Learning a helical target's preferences, one swap at a time

The target is a hemin receptor from Hyphomicrobiales, and the chain shown may be only one domain of it. The binder is a small protein of 74 residues. Every structure and every outcome here is computed, not measured: predicted models of the complex, and the scores of their interfaces, decide how each variant is judged.

Target sequence: MTPDQVLLLRSGFDKLRPISEQAAALFYARLFEIEPEARILFKSPMPEQGRKLMATLASVINGIDEMHLMRPAVQNLGRRHHGYGVTQAHFVPVGVALLWMLERCLGDDFTPAARDAWLAAYTALADIMMHAE

Starting binder sequence: MEEDLSPEEQRERAREFVRLFNEFANSGSEDALRRIARMAGAPGVPDDPGSPAYGIALVLLTLYYLKYLEILRR

Structure prediction before any mutation:
């Protein structure tokens, strides 16, 4: 992640914050369209659960350059737990839903550079969860 | 509810989540998995680790793990 990419992530999130319930609703709608079974992870698409998701994304963005702190635990999970086996396929529905929501919420502010920044962050998370070093 | 917690209560919650996540990651504890899912607001995690929803649950729980790590660094 470059410093410019980090700034793009933070700028995008600042724009999402005042519409966080709407952003979360778009994310859930797309996620459930792609993977209907994901509905069981949520009691209902409630405003509170949407605010929790957006707050969680804010914290992740604030700690994006600290991902190395999670790496040992996540890598051990992949090695020790047979059923954990998180694959690229598991990240696809979440990533597609996330990018779709960002495009709808940010409009013209979702430039190719902003899209690349969000994809780079999501890919870094996926790489940590799928690969041991 | 969580947003109403004092800074120390938020750190206590974060420490518990991180401890349980690490327990799950290191030992495969199903009890730890159910408890971190409950802390994240999920009613449960699918029983079949091969299901797409199980993988999505793990992705989302890892996001919460990052959140709580960030809180503990404050």
């Amino acid at each position: 992640m470059t410093p410019d990419q980090v700034l793009l992530l933070r700028s995008g999130f600042d724009k999402l914050r005042p519409i966080s319930e709407q952003a979360a609703a778009l994310f859930y709608a797309r996620l459930f369209e792609i993977e209907p079974e994901a509905r069981i992870l949520f009691k209902s698409p409630m405003p509170e659960q949407g605010r929790k998701l957006m707050a969680t994304l804010a914290s992740v963005i604030n700690g994006i350059d600290e991902m190395h702190l999670m790496r040992p635990a996540v890598q051990n999970l992949g090695r020790r737990h047979h059923g954990y086996g998180v694959t690229q396929a598991h990240f696809v529905p979440v990533g597609v839903a996330l990018l779709w929501m960002l495009e709808r919420c940010l409009g013209d502010d979702f430039t190719p550079a902003a899209r690349d920044a969000w994809l780079a962050a999501y890919t870094a998370l996926a790489d940590i969860m799928m690969h041991a070093e | 509810m969580e947003e109403d917690l004092s800074p120390e209560e938020q750190r206590e919650r974060a420490r518990e989540f991180v401890r349980l996540f690490n327990e799950f990651a290191n030992s495969g504890s199903e009890d730890a998995l159910r408890r971190i899912a409950r802390m994240a607001g999920a009613p449960g995690v699918p029983d079949d680790p091969g299901s797409p929803a199980y993988g999505i649950a793990l992705v989302l729980l890892t996001l919460y793990y990052l959140k709580y790590l960030e809180i503990l660094r404050r």

The site lies mostly on the target's helices. Much of it is greasy, with Leu41, Val60, Met70, Ala73, Leu77 and Val94 among its residues. Charged and polar residues sit among them, including Glu35, Glu37, Glu66, Asn62 and Lys52. The binder meets this surface with its first helix, a loop around residues 40 to 51, and a long last helix that begins near Pro52. Each variant below changes the template, meaning the best design so far.

What happens with a swap of glycine 55 to alanine, early in the binder's last helix? The variant is predicted to bind about as tightly as the template, which stays. The binder's Gly55 only grazes the target's His90, and Ala55 rests against it. One small methyl group probably adds too little to matter.

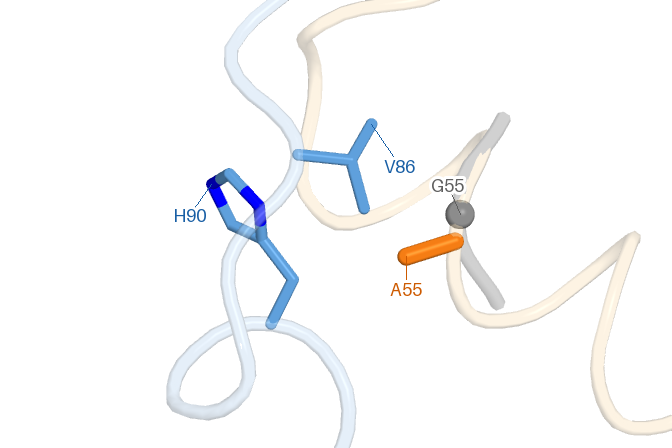
Glycine 55 to alanine, with the old side chain in gray, the new one in orange and the target's Val86 and His90 in blue. The close-ups each come from a single predicted structure, whose polar contacts are dashed; the text goes by what most predictions agree on, which may be fewer bonds.

Now take the loop after the binder's first helix: what does a swap of glycine 28 to leucine do? It falls far behind in the prediction, and the template is kept. Gly28 has no steady contact with the target, and with Leu28 the model no longer settles on a trustworthy placement of the binder. No contacts can be read from it, so the cause stays open.

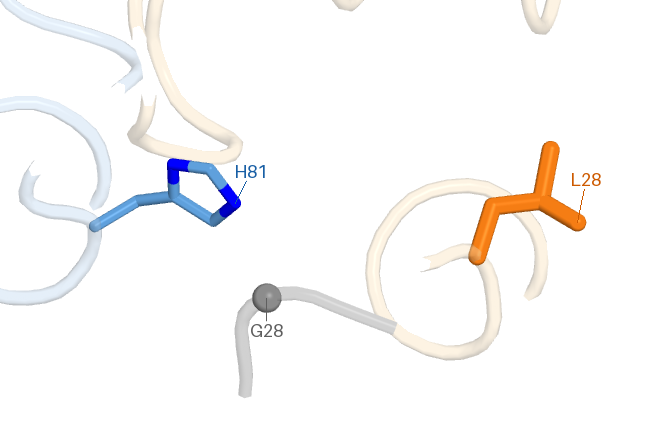
Glycine 28 to leucine, laid onto the template's pose, near the target's His81.

How does the middle of the last helix take leucine 63 to tyrosine? The variant is a poorer predicted binder, so the template stands. Leu63 lies against the target's Val60, while the Tyr63 model has no dependable pose to inspect. Tyrosine is larger and carries a polar hydroxyl, which may suit this greasy spot less well.

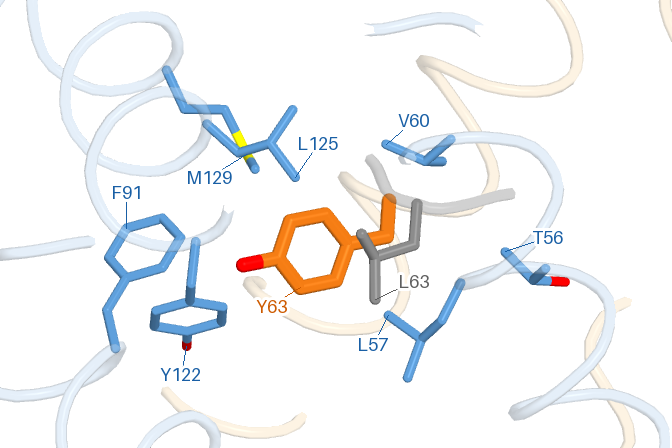
Leucine 63 to tyrosine, with the target's Thr56, Leu57, Val60, Phe91, Tyr122, Leu125 and Met129.

Further along the same helix, what does lysine 67 to leucine bring? Computed binding goes down, and the template does not change. Lys67 lies along the target's Thr56 and Ser59; Leu67 keeps only Thr56. Nearby, the binder's Tyr64 leaves Thr56 for the target's Lys52. A likely reason is that a charged, polar-tipped chain suits this polar patch better than a purely greasy one.

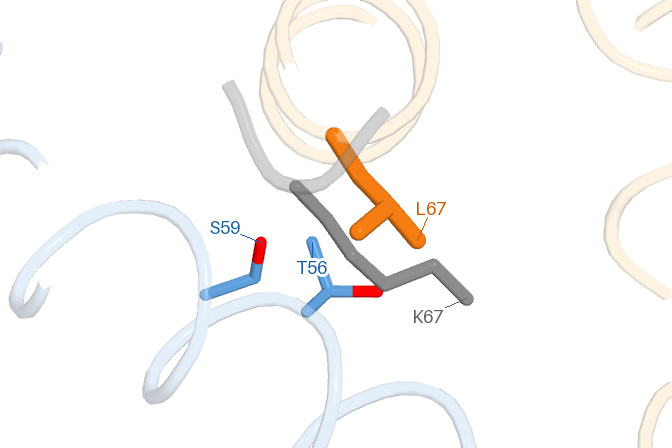
Lysine 67 to leucine, beside the target's Thr56 and Ser59.

At the start of the last helix, would proline 52 to methionine be an improvement? It comes out behind in the prediction, and the template remains. Yet Met52 touches more than Pro52 did: it keeps the target's Glu35 and adds Ala89 and His90. Elsewhere the binder's Pro46 loses the target's Ile40. The contacts at the swap do not explain the drop, a reminder that more touching is not always better.

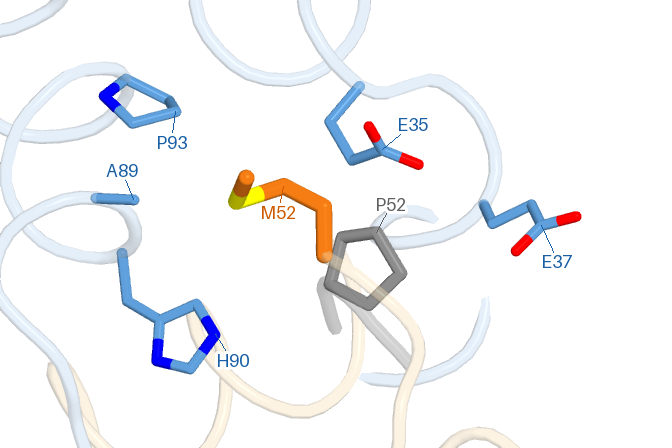
Proline 52 to methionine, with the target's Glu35, Glu37, Ala89, His90 and Pro93.

What about proline 49 to valine, in the loop just before that helix? The prediction barely moves, and the template is retained. Neither Pro49 nor Val49 holds a steady contact with the target, which fits the flat result.

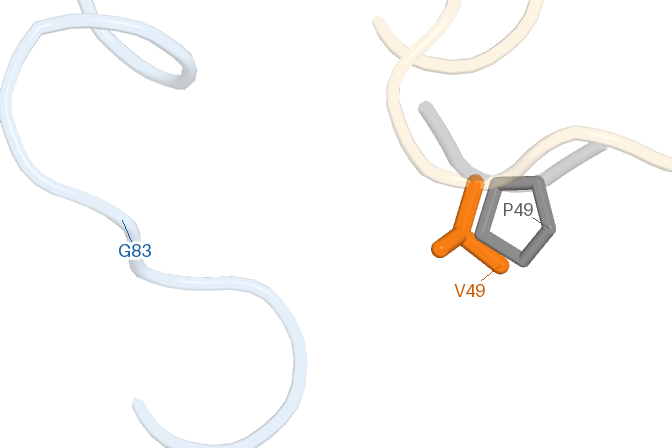
Proline 49 to valine, near the target's Gly83.

Asparagine 26 sits in the binder's first helix; what does a swap to alanine do? Nothing clear: the variant is predicted to bind about equally well, and the template stays. Asn26 hydrogen-bonds to the target's Asn76, and Ala26 cannot, coming only near His82. Small shifts in the binder's loop, some gained and some lost, accompany the swap. That hydrogen bond seems to add little to the computed result.

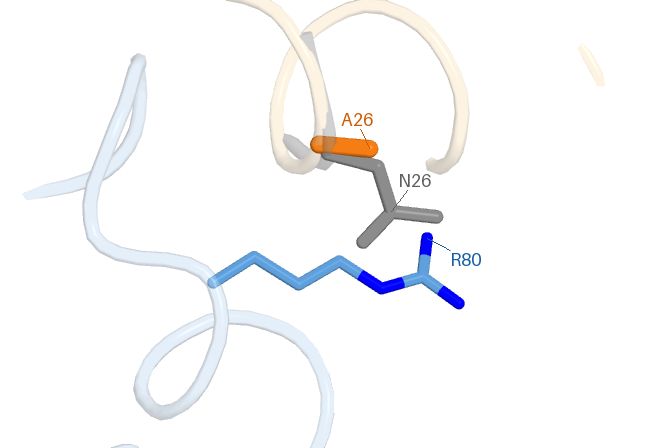
Asparagine 26 to alanine, with the old binder laid onto the new pose, near the target's Arg80.

Back in the last helix, what does leucine 60 to phenylalanine do? The variant is a better predicted binder and becomes the new template. Leu60 packs against the target's Phe42 alone, whereas Phe60 reaches Phe27, Leu31, Phe42 and Val94. The larger, aromatic side chain probably covers this greasy area more fully, and that seems to outweigh a few contacts lost by the binder's Pro43 and Ile56.

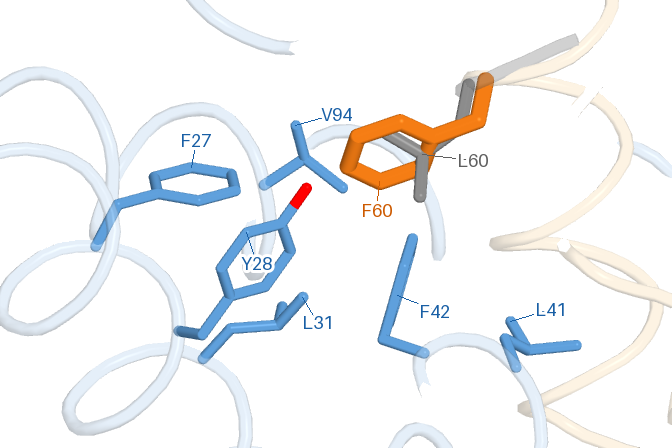
Leucine 60 to phenylalanine, among the target's Phe27, Tyr28, Leu31, Leu41, Phe42 and Val94.

With Phe60 in place, how does its neighbor respond to valine 59 to threonine? The variant comes out ahead in the prediction, so it is the template from here on. The contacts alone would not suggest it: Val59 touches the target's His90, Phe91 and Val94, and Thr59 keeps only Val94. The binder's Pro43 gains Leu41 and Phe42, while its Phe21 and Ala25 both lose Ala73. Why the prediction improves remains unexplained.

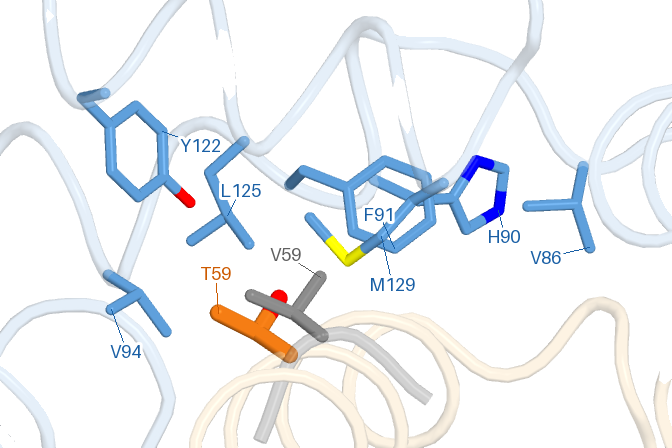
Valine 59 to threonine, with the target's Val86, His90, Phe91, Val94, Tyr122, Leu125 and Met129.

Near the end of the last helix, does it matter if glutamate 70 becomes aspartate, with the same charge on a shorter chain? It matters a great deal: the variant is predicted to bind far more weakly, and the template holds. Glu70 hydrogen-bonds to the target's Asn62 and also lies against Ser59. Asp70 loses both and sits close to the target's Glu66, another negative charge. Lost reach and like charges repelling each other are the probable causes.

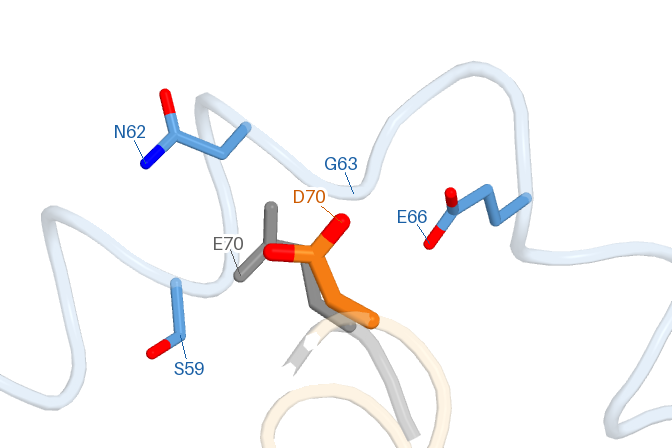
Glutamate 70 to aspartate, beside the target's Ser59, Asn62, Gly63 and Glu66.

What does a slightly larger side chain do in the binder's loop, with alanine 42 to valine? Computed binding goes up, and this variant becomes the template. Ala42 touches the target's Phe42; Val42 covers both Leu41 and Phe42. The binder's Pro43 gives up those same two residues, so part of the change is a handover. Still, the extra greasy surface of valine plausibly suits this greasy edge.

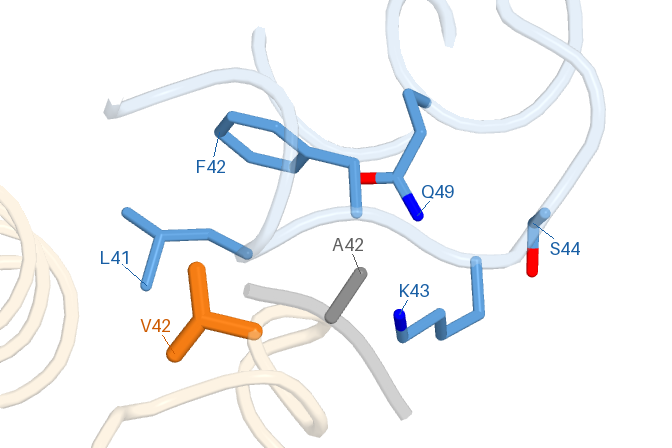
Alanine 42 to valine, near the target's Leu41, Phe42, Lys43, Ser44 and Gln49.

Can the last helix do without a large side chain at position 66, going from leucine 66 to glycine? The variant is predicted to be level with the template, which stays. Leu66 packs on the target's Val60, Met67 and Met70, and Gly66 merely brushes Val60 and Met70. Such a loss might be expected to hurt, and the contacts do not show why it doesn't.

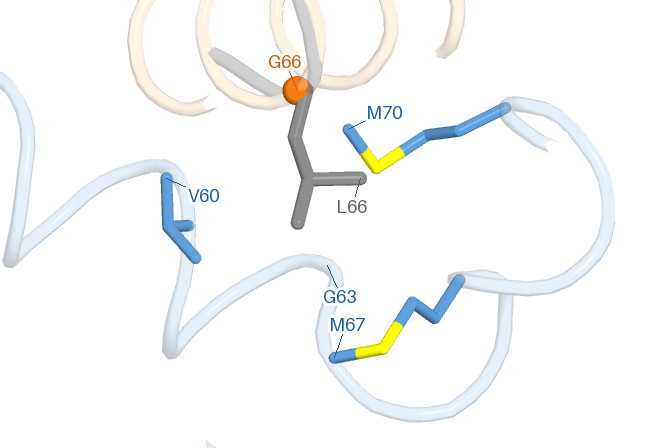
Leucine 66 to glycine, with the target's Val60, Gly63, Met67 and Met70.

Position 60 again: what follows from phenylalanine 60 to tyrosine, which adds a hydroxyl to the ring? No real change is predicted, and the template is kept. Tyr60 gains a hydrogen bond to the target's Tyr28 and touches Leu53, but leaves Phe27. The polar gain and the greasy loss may roughly cancel.

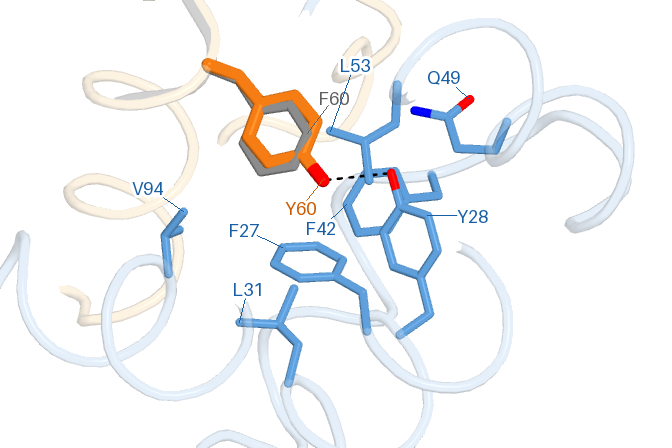
Phenylalanine 60 to tyrosine, with the target's Phe27, Tyr28, Leu31, Phe42, Gln49, Leu53 and Val94.

In the current template, what does proline 49 to serine change? Computed binding stays about where it was, and so does the template. Pro49 now packs on the target's Tyr84, while Ser49 only skims His90. This contact appears to carry little weight.

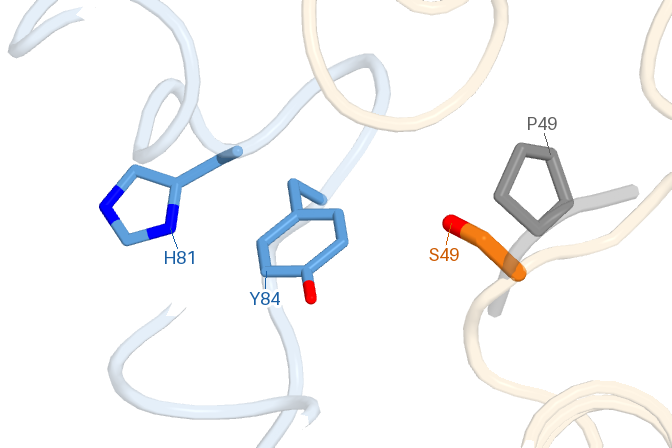
Proline 49 to serine, near the target's His81 and Tyr84.

And if the same residue turns greasier and longer, with proline 49 to leucine? The variant again matches the template in the prediction, and nothing is carried forward. Leu49 keeps the target's Tyr84 and adds His81, but the added contact brings no visible benefit.

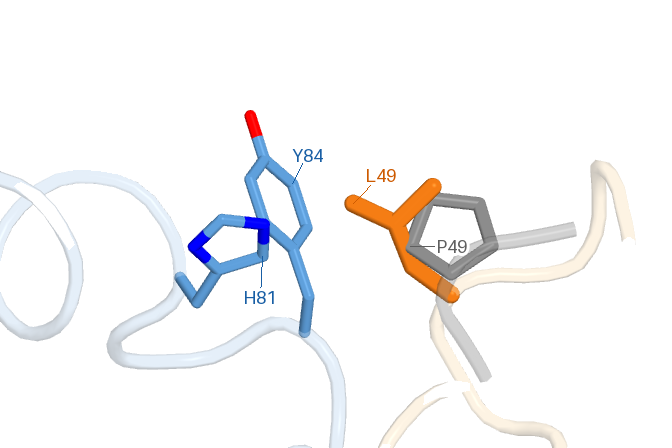
Proline 49 to leucine, near the target's His81 and Tyr84.

What does the loop after the first helix make of glycine 28 to alanine? The variant is neither ahead nor behind to any meaningful degree, and the template stays. Gly28 lies at the fringe of the target's Arg80, and Ala28 is just as marginal beside Tyr84. So small a side chain probably has little to gain or lose here.

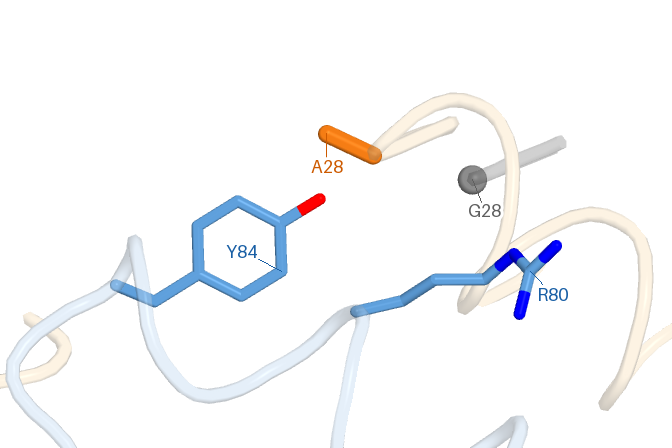
Glycine 28 to alanine, near the target's Arg80 and Tyr84.

What if that position takes a long, charged side chain, glycine 28 to arginine? Predicted binding is again about even, so the template is unchanged. Arg28 hydrogen-bonds to the backbone of the target's Tyr84 and packs on that residue, while the binder's Phe21 loses Ala73 and Val74. Those changes may offset each other. Since arginine is larger than leucine, size alone cannot explain the poor leucine variant.

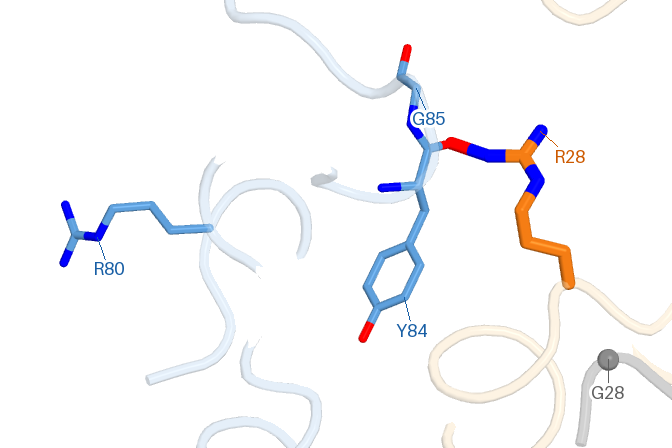
Glycine 28 to arginine, near the target's Arg80, Tyr84 and Gly85.

Turning to the binder's very first residue, what does methionine 1 to lysine do? It makes no clear difference to computed binding, and the template stays. Met1 barely reaches the target's Glu48 and Lys52, and Lys1 has no steady contact at all. A chain end so loosely engaged probably has little influence.

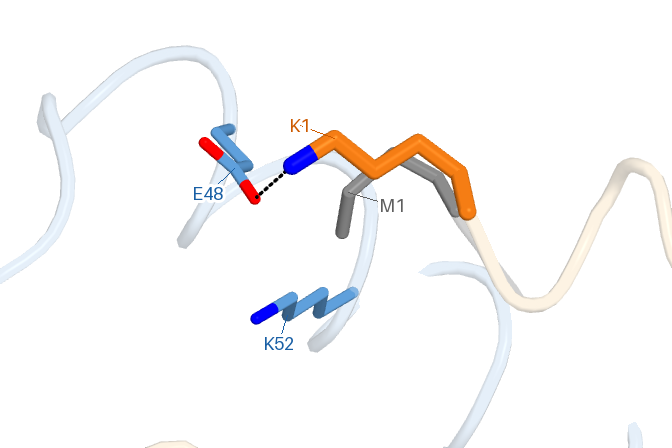
Methionine 1 to lysine, near the target's Glu48 and Lys52.

The best design overall is therefore the start with three swaps: leucine 60 to phenylalanine, valine 59 to threonine and alanine 42 to valine. It is a far better predicted binder than the start, and its modelled interface is confident.

Final binder sequence: MEEDLSPEEQRERAREFVRLFNEFANSGSEDALRRIARMAGVPGVPDDPGSPAYGIALTFLTLYYLKYLEILRR

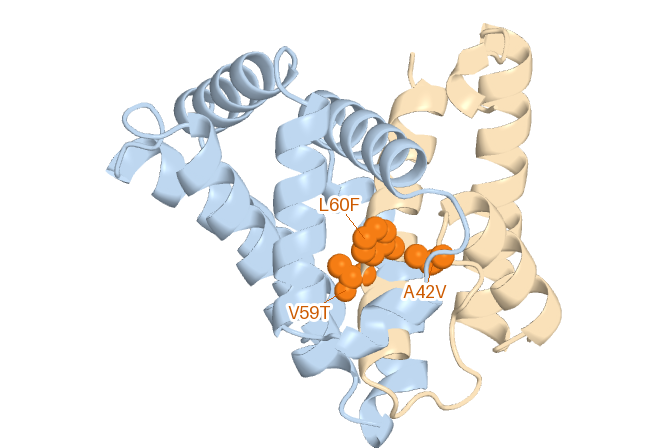
The whole final complex, with the target in pale blue, the binder in pale orange and the side chains that differ from the start as orange spheres.

What, then, does this target want from a binder? The predictions favor a last helix that carries most of the interface. Position 60 wants an aromatic ring against the target's Phe42 and Tyr28: phenylalanine beats leucine, and tyrosine does about equally well. Position 63, facing Val60, favors leucine over tyrosine. Position 67 favors lysine over leucine beside Thr56 and Ser59. Position 70 favors glutamate, long enough to reach Asn62; aspartate is the change to avoid there, with Glu66 so near. Position 59 does better with threonine than valine, and position 52 better with proline than methionine, though the contacts explain neither.

In the loop, position 42 favors valine over alanine, against Leu41 and Phe42. Other spots are forgiving. Position 49 accepts valine, serine or leucine, and position 66 accepts glycine despite lost contacts. Alanine serves at 26 and 55, and lysine at 1. Position 28 takes alanine or arginine but not, in the one earlier test, leucine. Phe21, Phe24 and Tyr65 also line the greasy surface around Ala73 and Leu77, but no swap tests them. The broad lesson is to match greasy with greasy and polar with polar, to keep like charges apart, and not to count contacts as if each were worth the same.